The starting design is a nanobody modelled against a mostly helical face of MntR, a bacterial transcriptional regulator.

Target: MRIQHSKEDYLEAILILSEKNPRVRSVDVAEFLSYSKPSISRAITLLQEDGFIELDVNKHILLTKEGKKIASKVYEKHTFFREMLEQAGVDKDTAAADACRIEHAISNKSFDKLKAAYNKNHTAPGGK

Starting nanobody: EVQLVESGGGLVQAGGSLRLSCVASGIDSDIYILAWYRQPPGNERDWVATIRNFGTDYADSVKGRFTVSRDNAKNTLYLQMNSLEPEDTATYYCWDFMEDIWGQGTLVTVSS

This is the structural model for those sequences.
């Protein structure tokens, strides 16, 4: 069966959960993403093979340093686009869904340039 | 190597305020995720708040009362705690998520 969700979605979910709970299991990720258990099981295997996660003796999911870097960058992209869309008047559910699509499509280089340009034109202190 | 040192704990009356500090030396990445956890007596550590290079997040139990901030020039993480309640009594720890390093903790006691 093909993985129907990007590896970046799984890494982002694991990061968000791990910041708040040191005992993240595959069922927690499945619930967070509203994905099936078989889909999560396949993704976990692939992410381990890529060196982005490890499983401890209790089957808790641990991000590697490389996994944390990727997940943090994806989460930053998501947050940036979601908030920009909301400020433009998009409802929260649509903004979140569209941010998720955009974050996977844009390269890190383009995102960093876009963020710098946006912040220059929106010079509010703090927060973002 | 990252090192975290908390301070500012103490005894405070309910309704009072306290500011915790965590000096975070050795962070040399543009990407950071720094958190406050607390451990009430006889309980597990609970997440309190996170600050990252692009935002903050708070546990529901502390929203509106606690504020996390960072002074990049001083490499210091702060937790401003207002409207303290006896249930906030705990040892407070700072945590560098990227390096998986914890501070030693600072005790906060809120009396009625």
């Amino acid at each position: 069966m093909r993985i129907q969700h990007s590896k970046e979605d799984y890494l982002e979910a694991i990061l968000i959960l791990s910041e708040k709970n040191p005992r993240v299991r595959s069922v927690d990720v499945a619930e967070f993403l509203s994905y099936s258990k078989p889909s999560i099981s396949r993704a976990i295997t692939l992410l381990q093979e890529d060196g982005f996660i490890e499983l401890d003796v209790n089957k808790h999911i641990l991000l590697t340093k490389e996994g944390k870097k990727i997940a943090s960058k994806v989460y930053e992209k998501h947050t940036f686009f979601r908030e920009m869309l909301e400020q433009a008047g998009v409802d929260k559910d649509t903004a979140a869904a569209d941010a998720c699509r955009i974050e996977h499509a844009i390269s890190n280089k383009s995102f960093d340039k876009l963020k710098a340009a946006y912040n220059k034109n929106h010079t509010a202190p703090g927060g973002k | 190597e990252v090192q975290l040192v908390e301070s500012g704990g103490g005894l405070v009356q309910a309704g009072g305020s306290l500011r915790l500090s965590c000096v975070a030396s050795g962070i040399d990445s543009d990407i950071y995720i720094l958190a406050w956890y607390r451990q009430p007596p006889g309980n597990e550590r609970d997440w309190v708040a996170t600050i990252r290079n692009f935002g903050t997040d708070y546990a529901d139990s502390v929203k509106g009362r606690f504020t996390v901030s960072r002074d990049n020039a001083k490499n210091t993480l702060y937790l401003q705690m207002n409207s303290l309640e006896p249930e906030d009594t705990a040892t407070y720890y700072c945590w560098d998520f990227m390096e998986d390093i914890w501070g030693q903790g600072t005790l906060v006691t809120v009396s009625s």

Residues are numbered sequentially along each chain, without an antibody scheme. All structures and binding effects here are computed estimates that experiments would have to confirm.

Nanobody Ile33 (CDR1), Tyr37 (framework), Arg52 (CDR2) and Trp95 (CDR3) gather around target Glu19. CDR2 also covers target Tyr75, Glu76 and Thr79, while CDR3 lies against target Leu15, Ser18, Leu63, Lys68 and Lys69. Nanobody Glu44, Asp57 and Glu99 form salt bridges with target Arg23, Lys20 and Lys65, respectively.

Each variant edits the incumbent, the best nanobody so far, and is compared with it.

## Variant 1: position 55

Gly55Ser changes a CDR2 residue with no steady target contact. The edit is predicted to be helpful, and the incumbent now carries it. Ser55 only grazes target Thr79, so the gain may instead come from a less flexible loop.

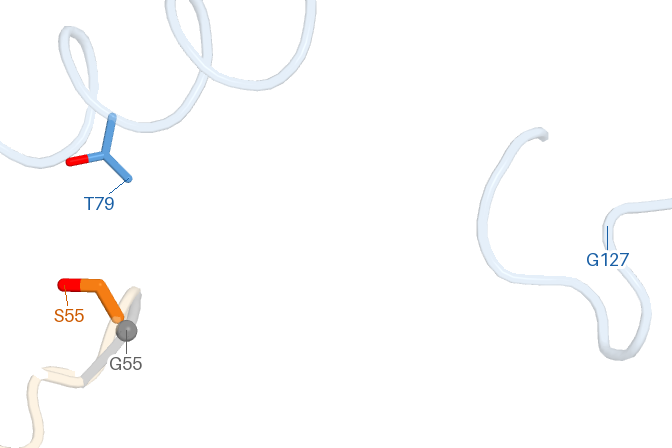
Gly55Ser with target Thr79 and Gly127, showing the old side chain in gray, the new in orange and target residues in blue. The close-ups each come from a single predicted structure, whose polar contacts are dashed; the text counts only contacts that most of the models share.

## Variant 2: positions 33, 50, 52 and 97

Ile33Val, Thr50Asn, Arg52Leu and Phe97Tyr alter four neighbours of target Glu19: Ile33 and Phe97 pack against it, Thr50 brushes it and Arg52 pairs with its charge. Together they are predicted to be very harmful. No reliable binding pose emerges. Losing the salt bridge is a plausible cause, though no edit is isolated.

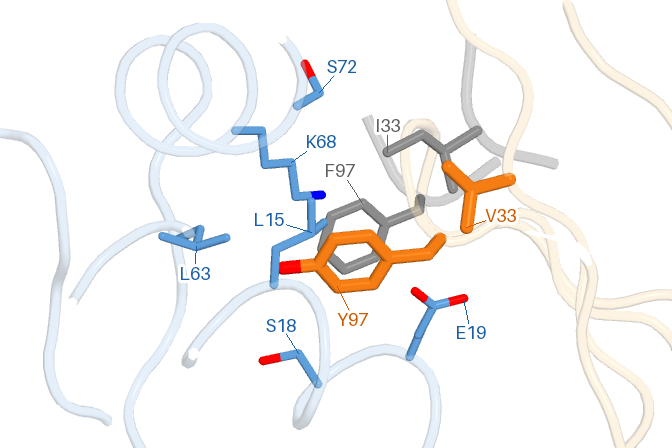
Phe97Tyr and Ile33Val near target Leu15, Ser18, Glu19 and Lys68.

## Variant 3: position 97

Phe97Asp replaces a CDR3 ring that rests against target Leu15, Ser18, Glu19, Leu63 and Lys68, and whose backbone hydrogen-bonds to Lys68. The predicted effect is severely harmful, leaving the pose uncertain. Aspartate probably cannot fill this partly hydrophobic patch, and would bring negative charge toward Glu19.

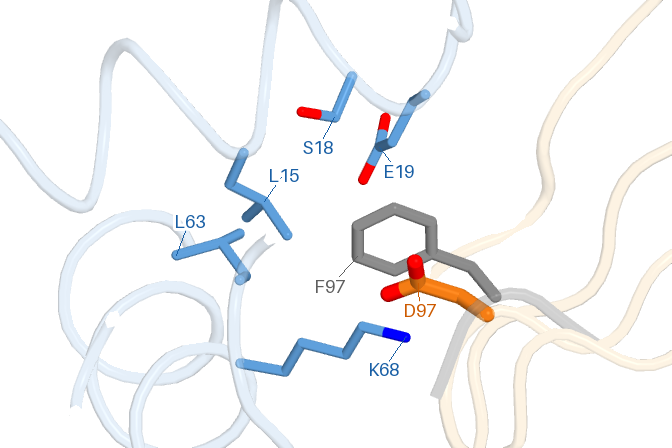
Phe97Asp overlaid on the incumbent's pose, with target Leu15, Glu19, Leu63 and Lys68.

## Variant 4: position 100

Asp100Glu lengthens a CDR3 side chain that just reaches target Lys68. This is predicted to be very harmful. Glu100 gains a salt bridge to Lys68, but nanobody Trp95 loses its packing on target Glu19, and Met98 its packing on target Lys69. The new ion pair may pull the loop out of place.

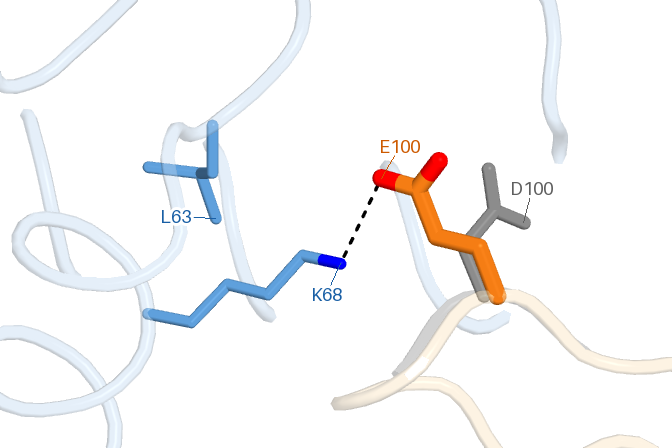
Asp100Glu beside target Leu63 and Lys68.

## Variant 5: positions 33, 52, 57 and 97

Ile33Asn, Arg52Gln, Asp57His and Phe97Leu change two residues that pack on target Leu15 and two that form salt bridges, Arg52 with target Glu19 and Asp57 with target Lys20. The set is predicted to be strongly harmful, and the nanobody finds no dependable placement. Weaker charge pairing and smaller nonpolar surfaces could both contribute.

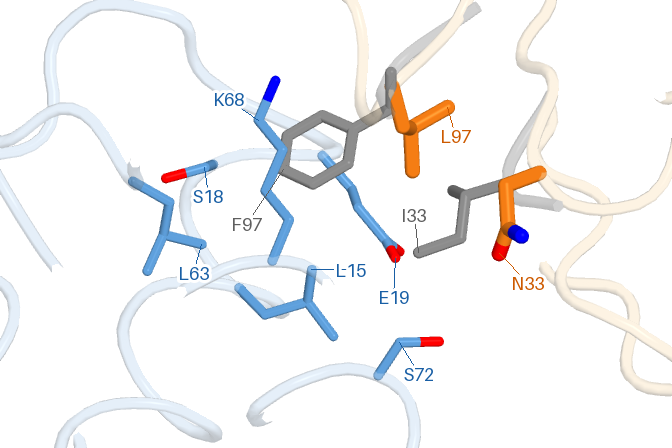
Phe97Leu and Ile33Asn overlaid on the incumbent's pose, near target Leu15, Glu19 and Lys68.

## Variant 6: position 98

Met98 in CDR3 lies along target Lys68 and Lys69, with a backbone hydrogen bond to Lys68. Met98Asp is predicted to be very harmful, with no settled pose. An acid might seem to suit two lysines, but methionine probably uses their hydrocarbon stems, which a short, charged side chain covers poorly.

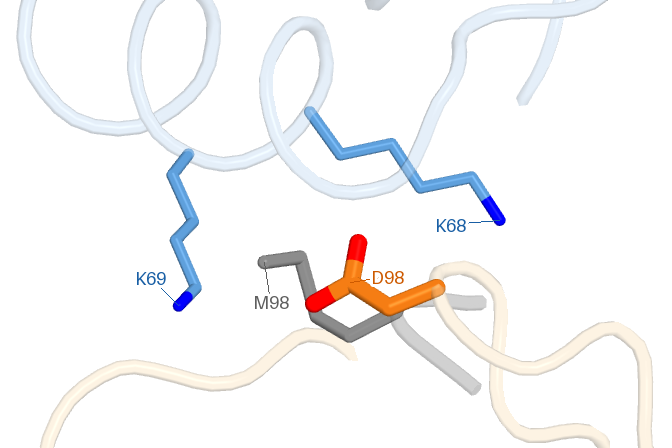
Met98Asp overlaid on the incumbent's pose, beside target Lys68 and Lys69.

## Variant 7: positions 33, 52, 97 and 99

Ile33Gln, Arg52Phe, Phe97Gly and Glu99Trp replace the pair packing on target Leu15 and the charged partners of target Glu19 and Lys65. The prediction is a severely harmful change, without a credible pose. Glycine leaves nothing to fill the ring's space and neither aromatic can form a salt bridge, but their shares of the loss are unknown.

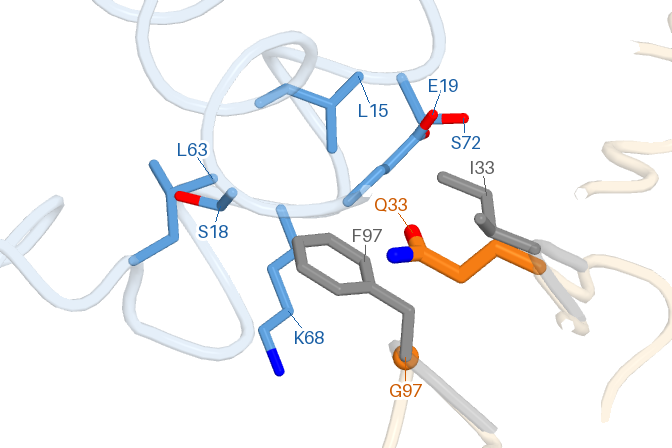
Phe97Gly and Ile33Gln overlaid on the incumbent's pose, near target Leu15, Glu19 and Leu63.

## Variant 8: positions 33, 52, 98 and 99

Ile33Tyr, Arg52Phe, Met98Pro and Glu99Leu change residues touching target Leu15, Glu19, Lys68 and Lys65, respectively. This combination is predicted to be very harmful, and its placement is unresolved. Two salt bridges become impossible and proline may distort CDR3, so the result says little about any one edit.

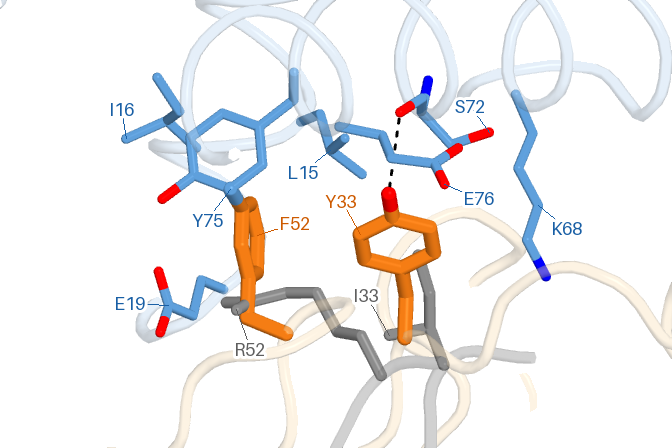
Ile33Tyr and Arg52Phe near target Leu15, Glu19 and Tyr75.

## Variant 9: position 97

Phe97Ile puts a branched hydrocarbon in place of the ring spanning target Leu15, Ser18, Glu19, Leu63 and Lys68. It is predicted to be harmful. Ile97 keeps the backbone bond to Lys68 but packs only against Glu19, suggesting that this site needs a ring's reach as well as nonpolar character.

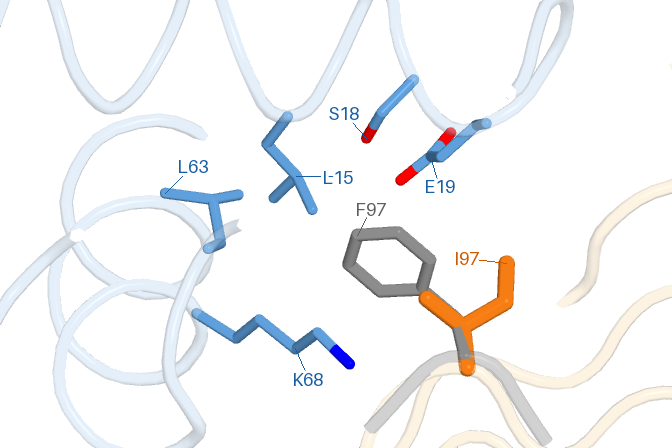
Phe97Ile with target Leu15, Ser18, Glu19, Leu63 and Lys68.

## Variant 10: position 98

Met98Phe swaps the flexible chain lying on target Lys68 and Lys69 for a rigid ring. A harmful effect is predicted. Phe98 keeps the same packing partners and backbone hydrogen bond, so the contacts do not explain the decline.

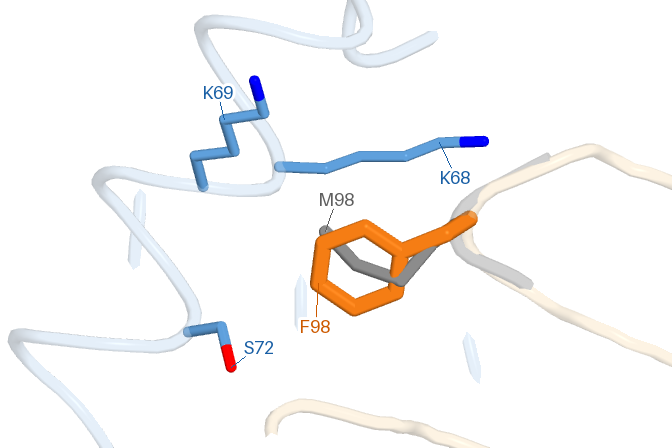
Met98Phe beside target Lys68, Lys69 and Ser72.

## Variant 11: positions 33, 53, 54 and 97

Ile33Tyr and Phe97Tyr alter the pair packing on target Leu15 and Glu19. With them come Asn53Asp, at a residue skimming target Glu76, and Phe54Trp, at the ring covering target Tyr75, Glu76 and Thr79. The group is predicted to be helpful, and all four edits enter the incumbent.

Both tyrosines still pack on Leu15 and Glu19, and they add hydrogen bonds, Tyr33 to Glu19 and Tyr97 to target Ser18, although position 97 loses target Leu63. Trp54 extends to target Ser72, while Asp53 makes no lasting contact. Nanobody Thr50 now packs on and hydrogen-bonds to Glu19, and Tyr37 packs on target Lys20. Larger rings with polar groups plausibly suit this mixed surface, but the credit belongs to the set.

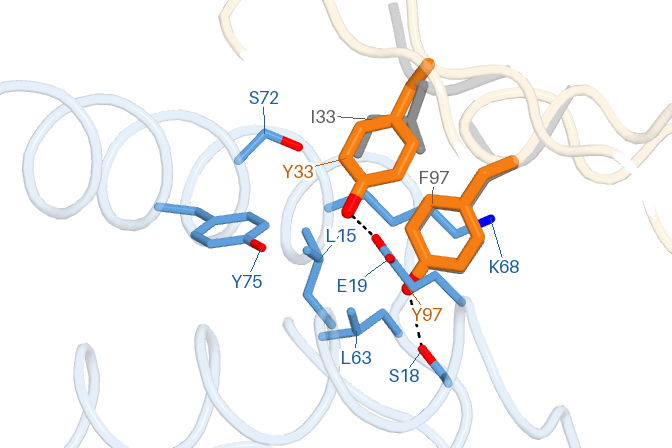
Phe97Tyr and Ile33Tyr near target Leu15, Ser18, Glu19 and Lys68.

## Variant 12: position 52

Arg52Pro removes a side chain that forms a salt bridge with target Glu19 and both packs on and hydrogen-bonds to target Tyr75. It is predicted to be severely harmful, and no clear pose remains. Every replacement of Arg52 so far has fared badly, which points to its charge and reach, though proline could also bend CDR2.

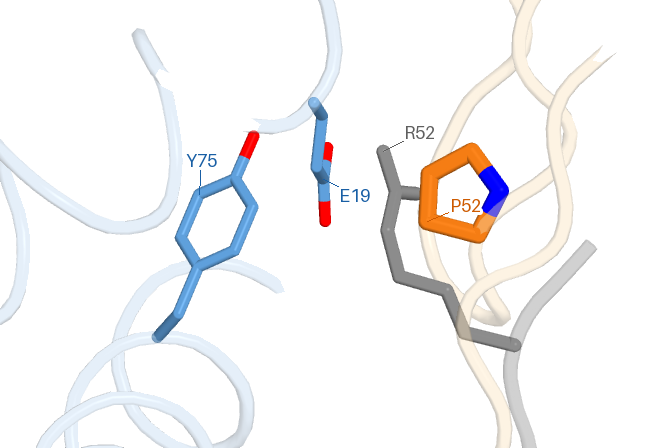
Arg52Pro with target Glu19 and Tyr75.

## Variant 13: position 97

Tyr97Phe takes away the hydroxyl that bonds to target Ser18. The reversal is predicted to be harmful. Phe97 still packs on target Leu15 and Lys68 but loses Ser18 and Glu19. Nanobody Ile31 gains target Ser72, while Tyr37 lets go of target Lys20 and Arg52 loses its hydrogen bond to target Tyr75. This isolates the hydroxyl's value, which may lie in seating the wider interface.

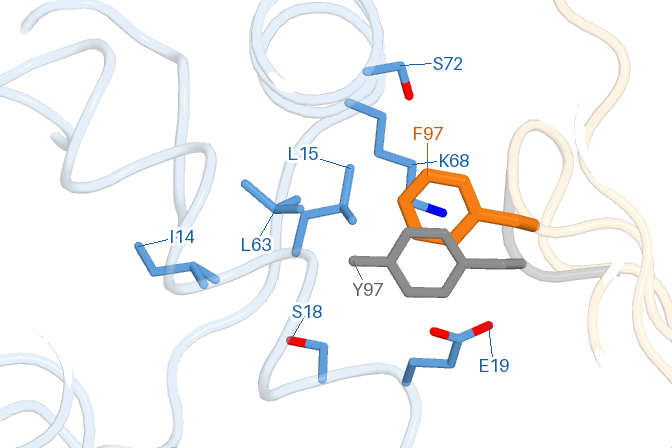
Tyr97Phe near target Leu15, Ser18, Glu19 and Lys68.

## Variant 14: positions 52, 54, 97 and 100

Arg52Ile, Trp54Asn, Tyr97Met and Asp100Glu replace two residues on target Tyr75, the ring bonded to target Ser18 and a light contact with target Lys68. Collectively they are predicted to be very harmful, yielding no trustworthy pose. Losing two rings and the salt bridge to target Glu19 is probably too much, though the effects cannot be separated.

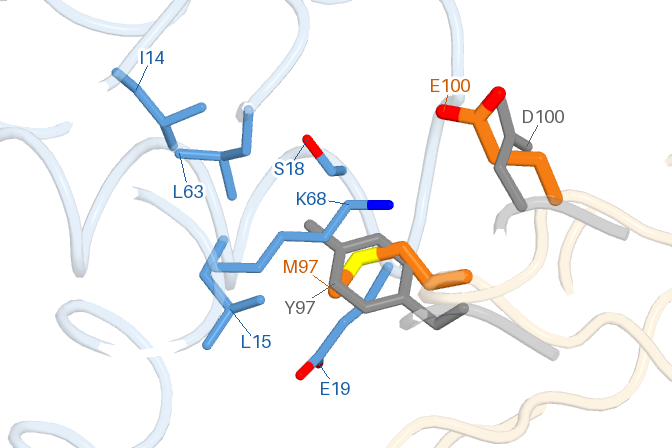
Tyr97Met and Asp100Glu near target Leu15, Ser18, Leu63 and Lys68.

## Variant 15: position 97

Tyr97Glu puts an acid where the ring meets target Leu15, Ser18, Glu19 and Lys68. The predicted result is strongly harmful, with the pose undetermined. As with aspartate, lost packing and repulsion from Glu19 likely outweigh any attraction to Lys68.

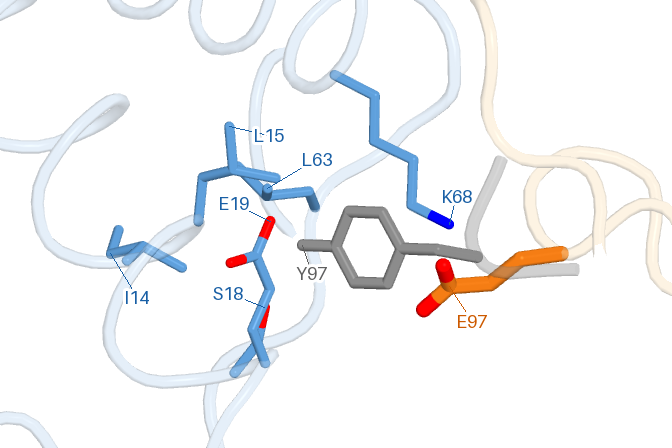
Tyr97Glu near target Leu15, Ser18, Glu19 and Lys68.

## Variant 16: position 33

Tyr33 packs on target Leu15 and Glu19 and hydrogen-bonds to the latter. Tyr33Glu is predicted to be very harmful. Glu33 loses those contacts and sits close to Glu19's like charge. Nanobody Thr50 loses its hold on Glu19 and Tyr37 its packing on target Lys20, while Ile31 meets target Lys69 and Ser72, suggesting that repulsion shifts the nanobody.

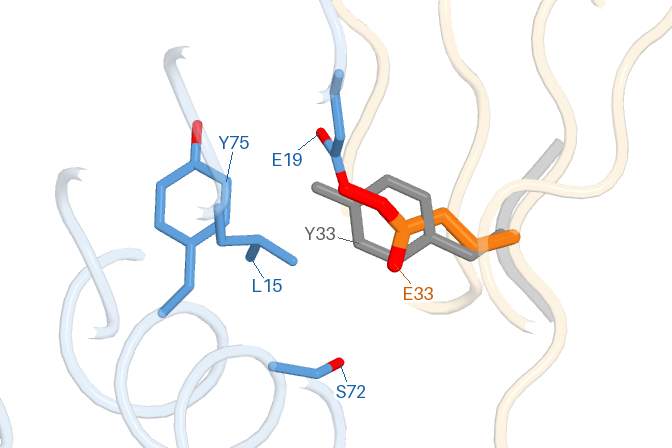
Tyr33Glu with target Leu15, Glu19, Ser72 and Tyr75.

## Variant 17: position 50

Thr50Ser trims a methyl group from a CDR2 residue that packs on and hydrogen-bonds to target Glu19. This is predicted to be harmful. Ser50 scarcely contacts Glu19, and nanobody Arg52 loses its hydrogen bond to target Tyr75. The methyl probably both adds packing and orients the hydroxyl.

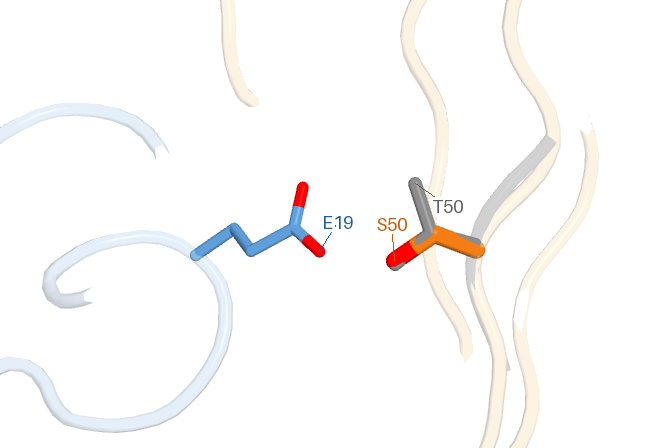
Thr50Ser beside target Glu19.

## What MntR wants from a binder

The best design is variant 11, carrying Ile33Tyr, Asn53Asp, Phe54Trp, Gly55Ser and Phe97Tyr. It is predicted to be a large improvement on the start, with a confidently modelled interface.

Final nanobody: EVQLVESGGGLVQAGGSLRLSCVASGIDSDIYYLAWYRQPPGNERDWVATIRDWSTDYADSVKGRFTVSRDNAKNTLYLQMNSLEPEDTATYYCWDYMEDIWGQGTLVTVSS

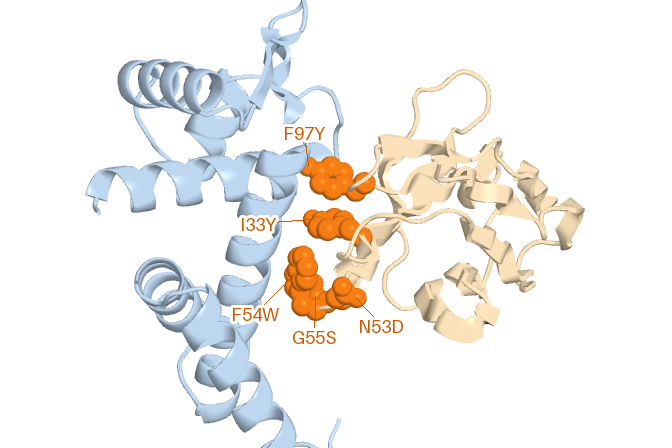
The final complex, with the target in pale blue, the nanobody in pale orange and side chains that differ from the start as orange spheres.

The predictions favor surrounding target Glu19 with a positive charge and hydrogen-bond donors, supplied by nanobody Arg52, Tyr33 and Thr50. They favor tyrosine at nanobody position 97, its ring on target Leu15 and Lys68 and its hydroxyl on Ser18. Methionine at 98 suits target Lys68 and Lys69 better than either replacement tested alone. Trp54 covers the target helix from Ser72 to Thr79, though its separate benefit is untested, and Ser55 is favored beside it. Nanobody Asp57 and Glu99 supply acids for target Lys20 and Lys65.

The predictions disfavor acids at nanobody positions 33, 97 and 98, removing Arg52 and shrinking the side chains at 50 or 97. They also disfavor lengthening Asp100, where a new salt bridge comes with lost packing nearby.